Side-chain changes in a minibinder against a SHOCT domain-containing protein

The starting design is an 85-residue minibinder that lays its first strand alongside a strand of its target, a SHOCT domain-containing protein from Oscillospiraceae. All structures and effects on binding are computed, so they are plausible estimates rather than measurements.

Target sequence: MYYANKAQFDKKAKKILKIALRYGVIKSEDEVNVILCSNVFSDTNNCALCTDNAVILGRRKVGVLFFADIYDLSTITSIAYQKCDLSIVLGGGETVKIGIAADPAHYTDFISYVLAKIKPQGVASPSVSVADEIRKFKELLDLGAITEDEYNAKKKDLLGL

Starting design: SSHILVIVIEDPETGEEYSHAMPAKTPADNMTKEDVLEAFAMLARQEGLSEAVVAEMERVYRTAGSMKELEARLVDVFLEAKRAQ

In silico complex, binder last:
């Protein structure tokens, strides 16, 4: 299991962090804020990590060879999933896909975290409206980043219902 | 964007682990047989194996029919050489 909060990382997530640190993929375990990893043992053992600056895709290509593909957040224009396939779209239009056998809720948590980093919510804007916020959450629903139940709950909250 | 290739070989007879991490110019989806050979050659040199061992790895590279066959035969070349040291 993975969690958006570092304090909730399970044994599998902590092992992935230790390996990433050992091989210089990350400089510190603390820089990784979310992990998406398989809930079952799989020949692929694929994972995704998000740091403050990057999405990192970890995958096994042959039995003894592993890759870490590191994509700066500034180069990512969108992220989504379909079934167990995570997709990121880069600024040049290239799509990178990776299969990770994870639960939909864990996909939603990972993707929501990445989207918040790409489109930060913390900047106050006088022109932001409830309609703009609802449209933003509809985009997340359409991308598969949140569920319909999550979207409806947030929509009700924004509308004061 | 950057890419890191890691090779990890465990000897099932001794439990010893051999590993090397290196930058890669291409993402995982574009990995070639040459990338595989280079990773094994770098690990062999890191582990003090002779250029004769690297030459044998190159011969395996030229004759292997698939990526899976290449990896399996290169693992055998590496471990046989380490055990002979």

Binder Ser2, Ile4, Val6 and Val8 form backbone hydrogen bonds with target Ile70, Ala68, Phe66 and Val64, respectively. The intervening Leu5, Ile7 and Ile9, helped by two helices, cover a hydrophobic patch at target Val64, Leu65 and Phe67. The binder's second strand rests on target Tyr23, and a loop reaches target Arg59 and Asp69. Each variant is made from the best design so far, called the parent.

Consider Ile4 to Phe and Ala24 to Tyr, at strand positions touching target Val25 and Phe67, respectively. The pair is predicted to leave binding about the same and is not kept. Phe4 retains its backbone bond but trades target Val25 for Ile70, while Tyr24 stays on Phe67. Contacts lost at target Tyr23 may offset those gained elsewhere.

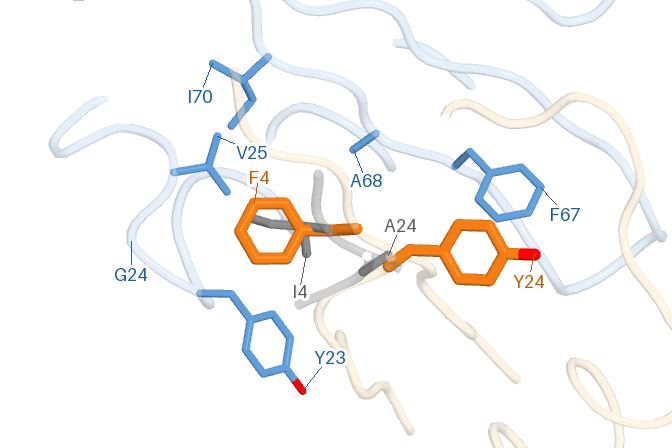
Ile4 to Phe and Ala24 to Tyr, with old side chains gray, new ones orange, and target residues including Val25, Phe67 and Ile70 blue. The close-ups each come from a single predicted structure, whose polar contacts are dashed; a bond that most other predictions lack is treated as absent in the text.

Ser1 to Ile and Ile9 to Tyr replace a terminal residue on target Tyr71 and a strand residue on target Val64. Predicted affinity falls sharply. Ile1 keeps its partner, but Tyr9 only grazes Val64, which binder Ile7 also leaves. Poorer coverage of the hydrophobic patch may be responsible.

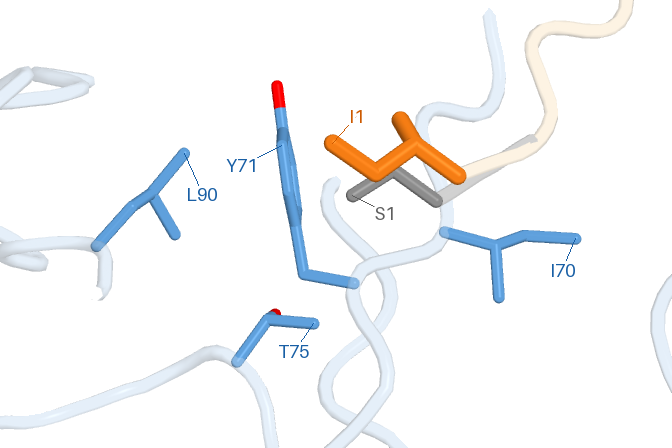
Ser1 to Ile beside target Ile70 and Tyr71.

Ser2 to Tyr and Met31 to Val alter loop residues, the first bonded to target Ile70 and the second lying against target Lys61 and Phe67. The modelled outcome is a wash, and the parent stays. Tyr2 adds packing against Ile70, perhaps balancing the loss of the Lys61 contact and of binder Asp29's salt bridge to target Arg59.

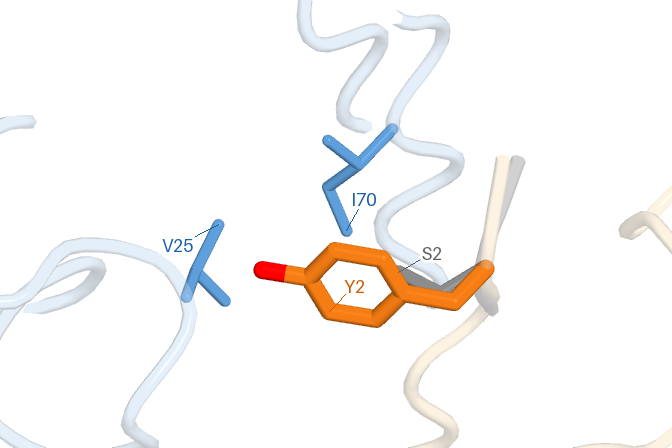
Ser2 to Tyr near target Val25 and Ile70.

Val8 to Trp enlarges a strand residue touching target Tyr23 and Phe66, and Thr26 to Leu replaces a loop residue that brushes target Phe67. The interface is predicted to be worse than the parent's. Trp8 meets target Ile19 and Phe66, while Leu26 finds no lasting partner. The loop loses its bonds to target Asp69 and Arg59, a plausible cost that cannot be assigned to either change alone.

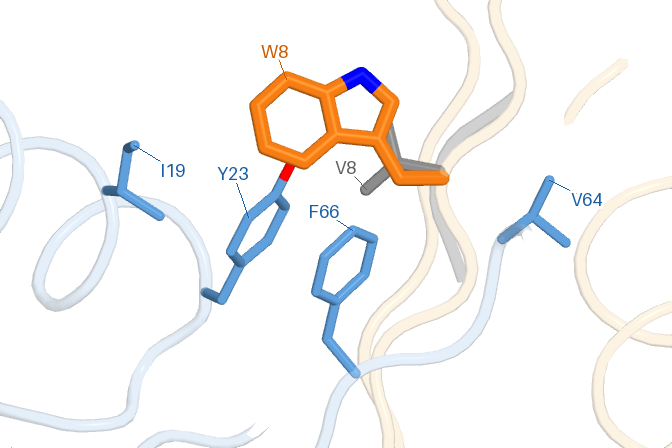
Val8 to Trp among target Ile19, Tyr23, Val64 and Phe66.

Consider next Ala21 to Leu, on the second strand against target Tyr23, with Glu71 to Asp, on the third helix against target Val62 and Val64. Binding is expected to worsen. Leu21 additionally reaches target Gly24, but the shorter Asp71 loses Val64, and binder Ile4 leaves target Val25. The lost packing may outweigh the gain.

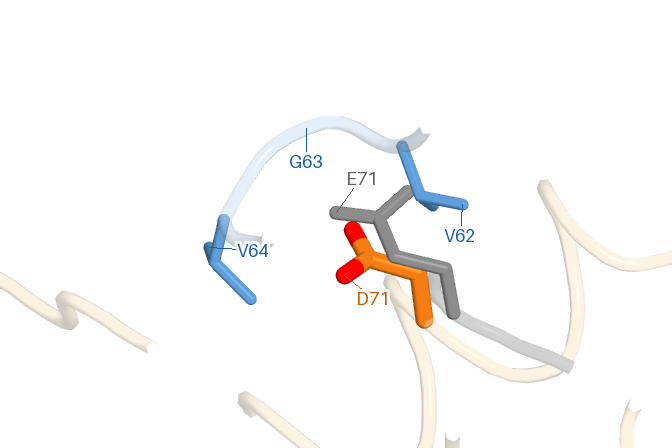
Glu71 to Asp beside target Val62, Gly63 and Val64.

Ile7 to Leu changes a strand residue on target Val64 and Leu65, and Val75 to Leu lengthens a third-helix residue on Val64. Predicted affinity improves, and this variant becomes the parent. Leu7 now lies against target Leu65 and Phe67, while Leu75 holds Val64. The strand pairing slides by two residues, so that binder positions 4, 6, 8 and 10 face target Ile70, Ala68, Phe66 and Val64. The leucines may fit the hydrophobic patch better in this new register, although their contributions cannot be separated.

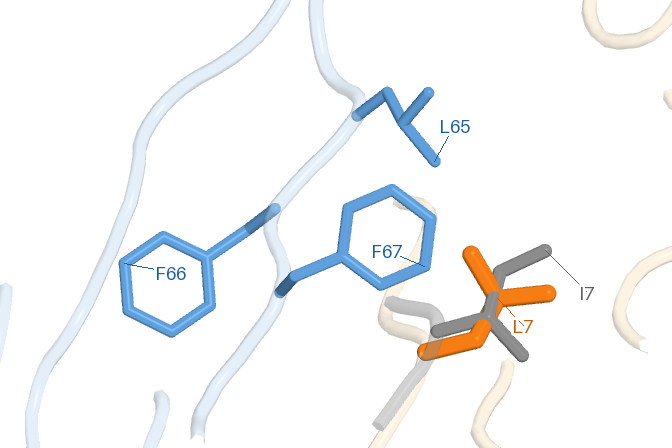
Ile7 to Leu near target Leu65, Phe66 and Phe67, with the old binder superimposed on the new pose.

Ala28 to Glu alters a loop residue that touches target Phe67 and bonds through its backbone to Asp69, and Glu71 to Trp replaces a helix residue now against target Lys61 and Leu65. Relative to the parent, the computed outcome is a large loss. The binder cannot be placed reliably. Repulsion from target Asp69, or bulk in place of an acid beside Lys61, could contribute.

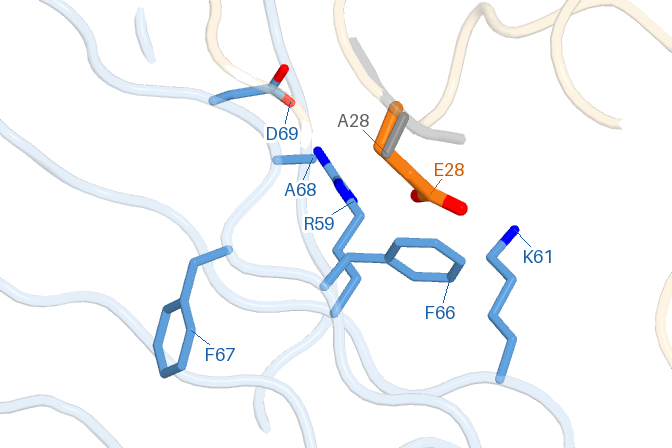
Ala28 to Glu near target Arg59, Lys61, Phe67 and Asp69.

Glu10 to Arg reverses the charge of a strand residue backbone-paired with target Val64, and Tyr18 to Glu replaces a second-strand residue with no persistent target contact. The predicted interface is far worse, and no dependable binding arrangement emerges. Contacts therefore offer no explanation, though removing the tyrosine might disturb the binder's own fold.

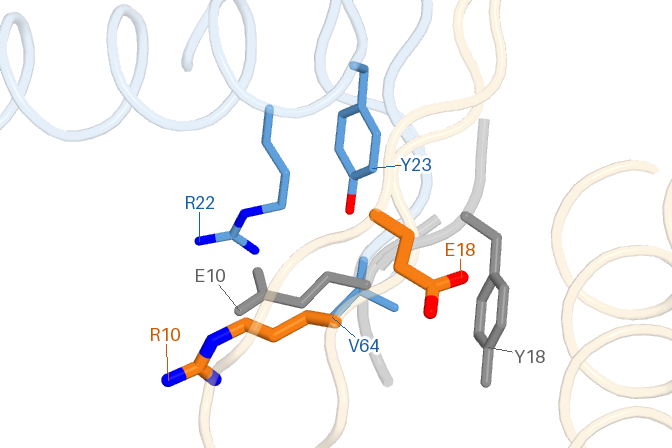
Glu10 to Arg and Tyr18 to Glu, superimposed on the parent's pose, with target Arg22, Tyr23 and Val64.

Take Glu17 to Ile and Ser19 to Tyr, at second-strand positions that only brush target Arg22 and Tyr23, respectively. Together they are predicted to weaken binding greatly. Tyr19 lies against both target residues, Ile17 has no regular partner, and the first strand slips back to its starting register. The added ring may be hard to accommodate in the parent's pose.

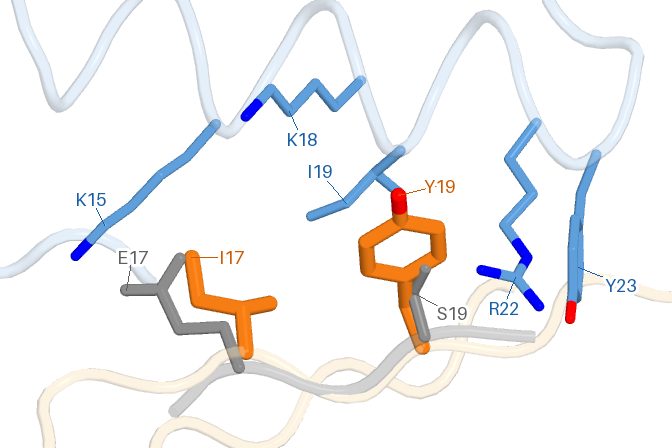
Ser19 to Tyr and Glu17 to Ile near target Lys18, Arg22 and Tyr23, with the old binder overlaid on the new pose.

Ala28 to Phe and Glu71 to Asp change the loop residue at target Phe67 and Asp69 and the helix residue at target Lys61 and Leu65. Modelled affinity is severely compromised. Phe28 adds contacts with target Arg59, Arg60 and Lys61, but Asp71 touches only target Val62, and the starting register returns. Extra loop packing apparently does not make up for that rearrangement.

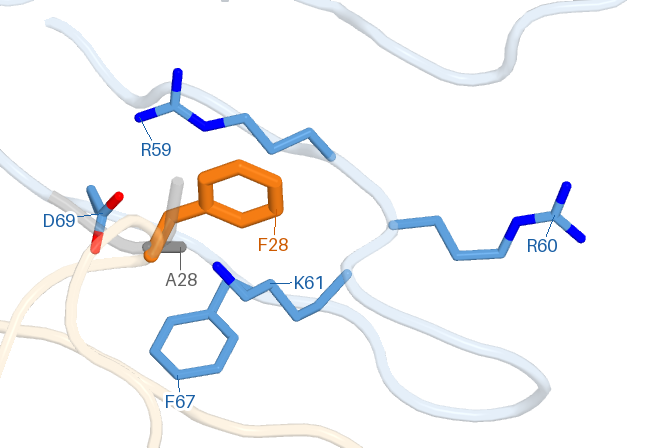
Ala28 to Phe among target Arg59, Arg60, Lys61, Phe67 and Asp69.

Ile4 to Gly and Ile9 to Met replace first-strand side chains resting on target Ile70 and Leu65. The expected result is a large loss against the parent, and the binder's position is uncertain. Branched isoleucine favors strands and glycine is very flexible, so the pairing strand may have become less stable.

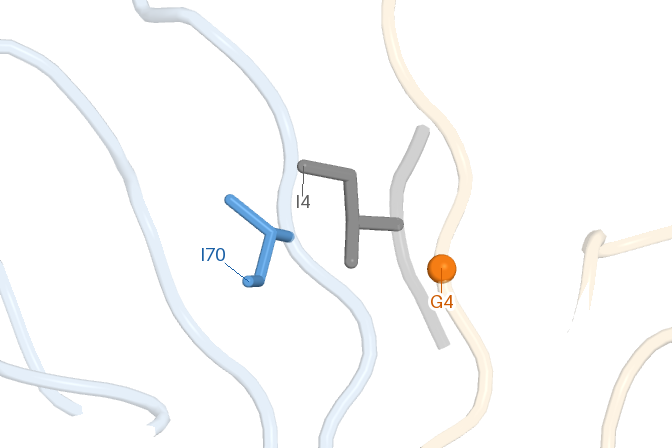
Ile4 to Gly beside target Ile70.

Leu5 to Tyr alters a first-strand contact with target Phe67, and Ser19 to Glu a marginal one with target Tyr23. The computed interface is much poorer. Tyr5 stays on Phe67 and Glu19 forms a salt bridge with target Arg22, but binder His3 loses its hydrogen bond to target Asp69, and binder Ile4 and Ile9 lose packing. Loosening along the strand probably costs more than the salt bridge provides.

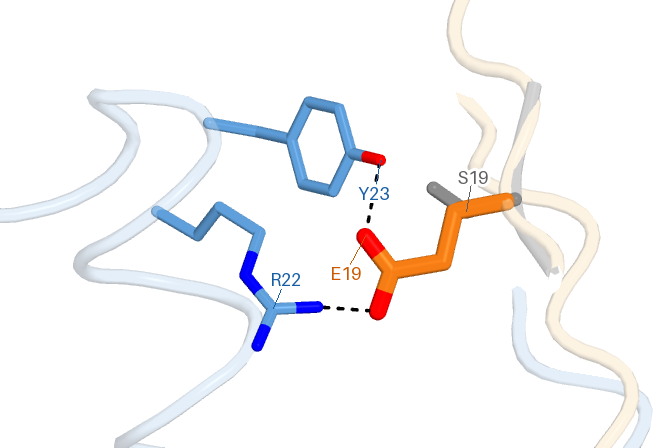
Ser19 to Glu near target Arg22 and Tyr23, with the old binder overlaid on the new pose.

Consider Glu10 to Tyr, in the strand where it pairs with target Val64, and Leu79 to Ile, in the third helix where it grazes the same residue. Binding is predicted to weaken. Tyr10 keeps the backbone bond and adds packing against target Arg22, Tyr23 and Val64, while Ile79 makes no stable contact. These contacts do not explain the decline.

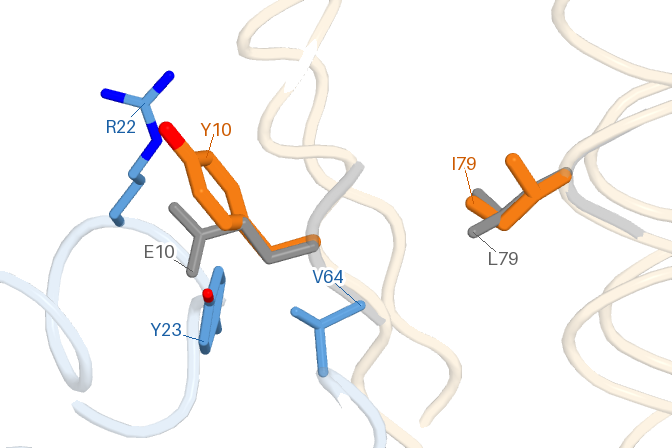
Glu10 to Tyr and Leu79 to Ile with target Arg22, Tyr23 and Val64, the old binder superimposed on the new pose.

Ser19 to Tyr and Ala28 to Gln enlarge small residues, one at the edge of target Tyr23 and the other at target Phe67 and Asp69. Predicted affinity drops steeply, with no trustworthy placement of the binder. Every enlargement tried at these positions has fared badly, which suggests a preference for small residues, though each came with another change.

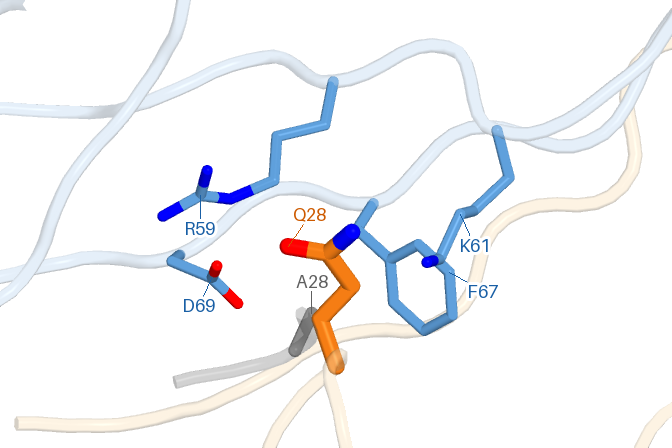
Ala28 to Gln near target Arg59, Lys61, Phe67 and Asp69.

Ser2 to Gly changes a residue now largely free of the target, and Leu75 to Pro replaces a helical contact with target Val64. The modelled outcome is a heavy loss. Pro75 lets go of the target, binder Leu7 leaves target Phe67, and Gly2 pairs with target Ile70, as in the starting register. Proline probably both removes useful packing and distorts the helix.

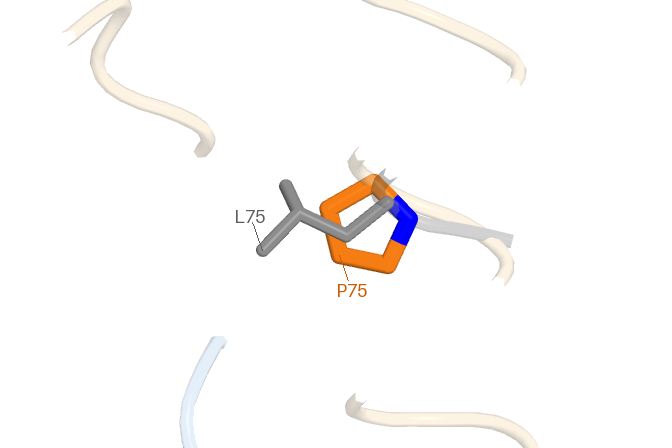
Leu75 to Pro, with the old binder overlaid on the new pose.

Ile4 to Arg and Val8 to Trp change first-strand residues, the former touching target Ile70 and the latter target Ile19 and Phe66. The interface is predicted to be better than the parent's, and both changes are kept. The backbone pairing holds, and Arg4 still rests on Ile70 while hydrogen bonding to the backbone of target Tyr23. Trp8 keeps the valine's contacts and extends to target Lys15, Lys18 and Arg22, whose long side chains can lie against an aromatic ring. Binder Glu71 also gains a salt bridge to target Lys61. Trp8 appeared earlier in a poorer variant, so the difference may reflect the shifted register, the accompanying change, or both.

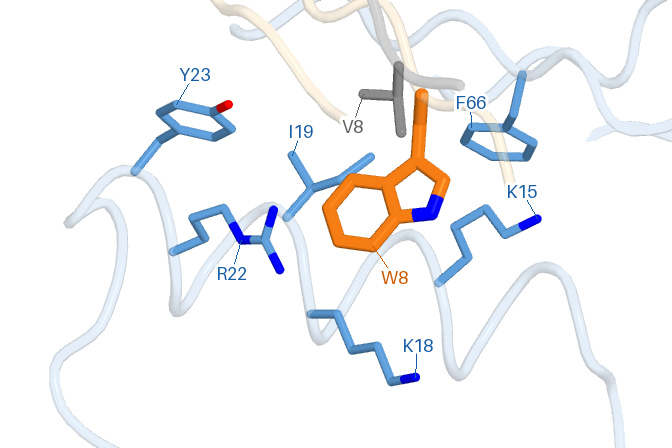
Val8 to Trp among target Lys15, Lys18, Ile19, Arg22, Tyr23 and Phe66.

This variant is the best overall, carrying Ile4 to Arg, Ile7 to Leu, Val8 to Trp and Val75 to Leu. It is predicted to bind far better than the starting design, and its interface is modelled with confidence.

Final design: SSHRLVLWIEDPETGEEYSHAMPAKTPADNMTKEDVLEAFAMLARQEGLSEAVVAEMERVYRTAGSMKELEARLLDVFLEAKRAQ

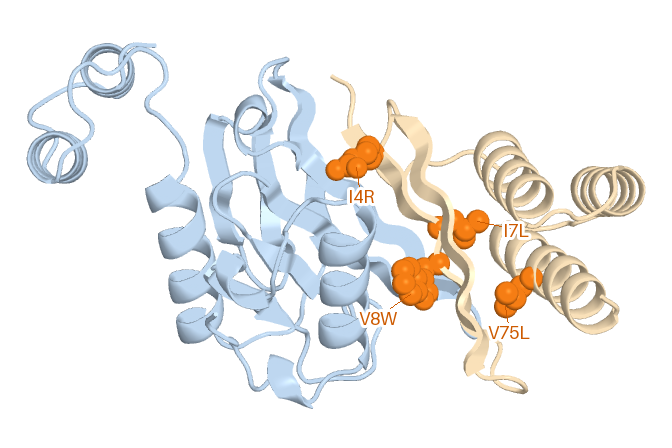
The final complex, with the target pale blue, the binder pale orange and side chains that differ from the start as orange spheres.

The predictions favor a binder strand whose positions 4, 6, 8 and 10 pair with the target backbone from Ile70 to Val64. Aliphatic side chains at binder positions 5, 7 and 9, with leucine at 75, cover target Val64, Leu65 and Phe67. On the strand's other face, the favored combination is a long hydrogen-bond donor at 4 and a large aromatic at 8, both reaching the target helix. At the margins, binder His3 and the Ala28 backbone bond to target Asp69, and acids at binder positions 17, 29 and 71 meet target Lys18, Arg59 and Lys61.

The predictions argue against enlarging binder Ser19 or Ala28, replacing Ile9, Glu10 or Glu71, and putting glycine in the pairing strand or proline in the third helix, although each caution rests on paired changes. Added local contacts are not favored when they come at the expense of the shifted register or the packing along the strand.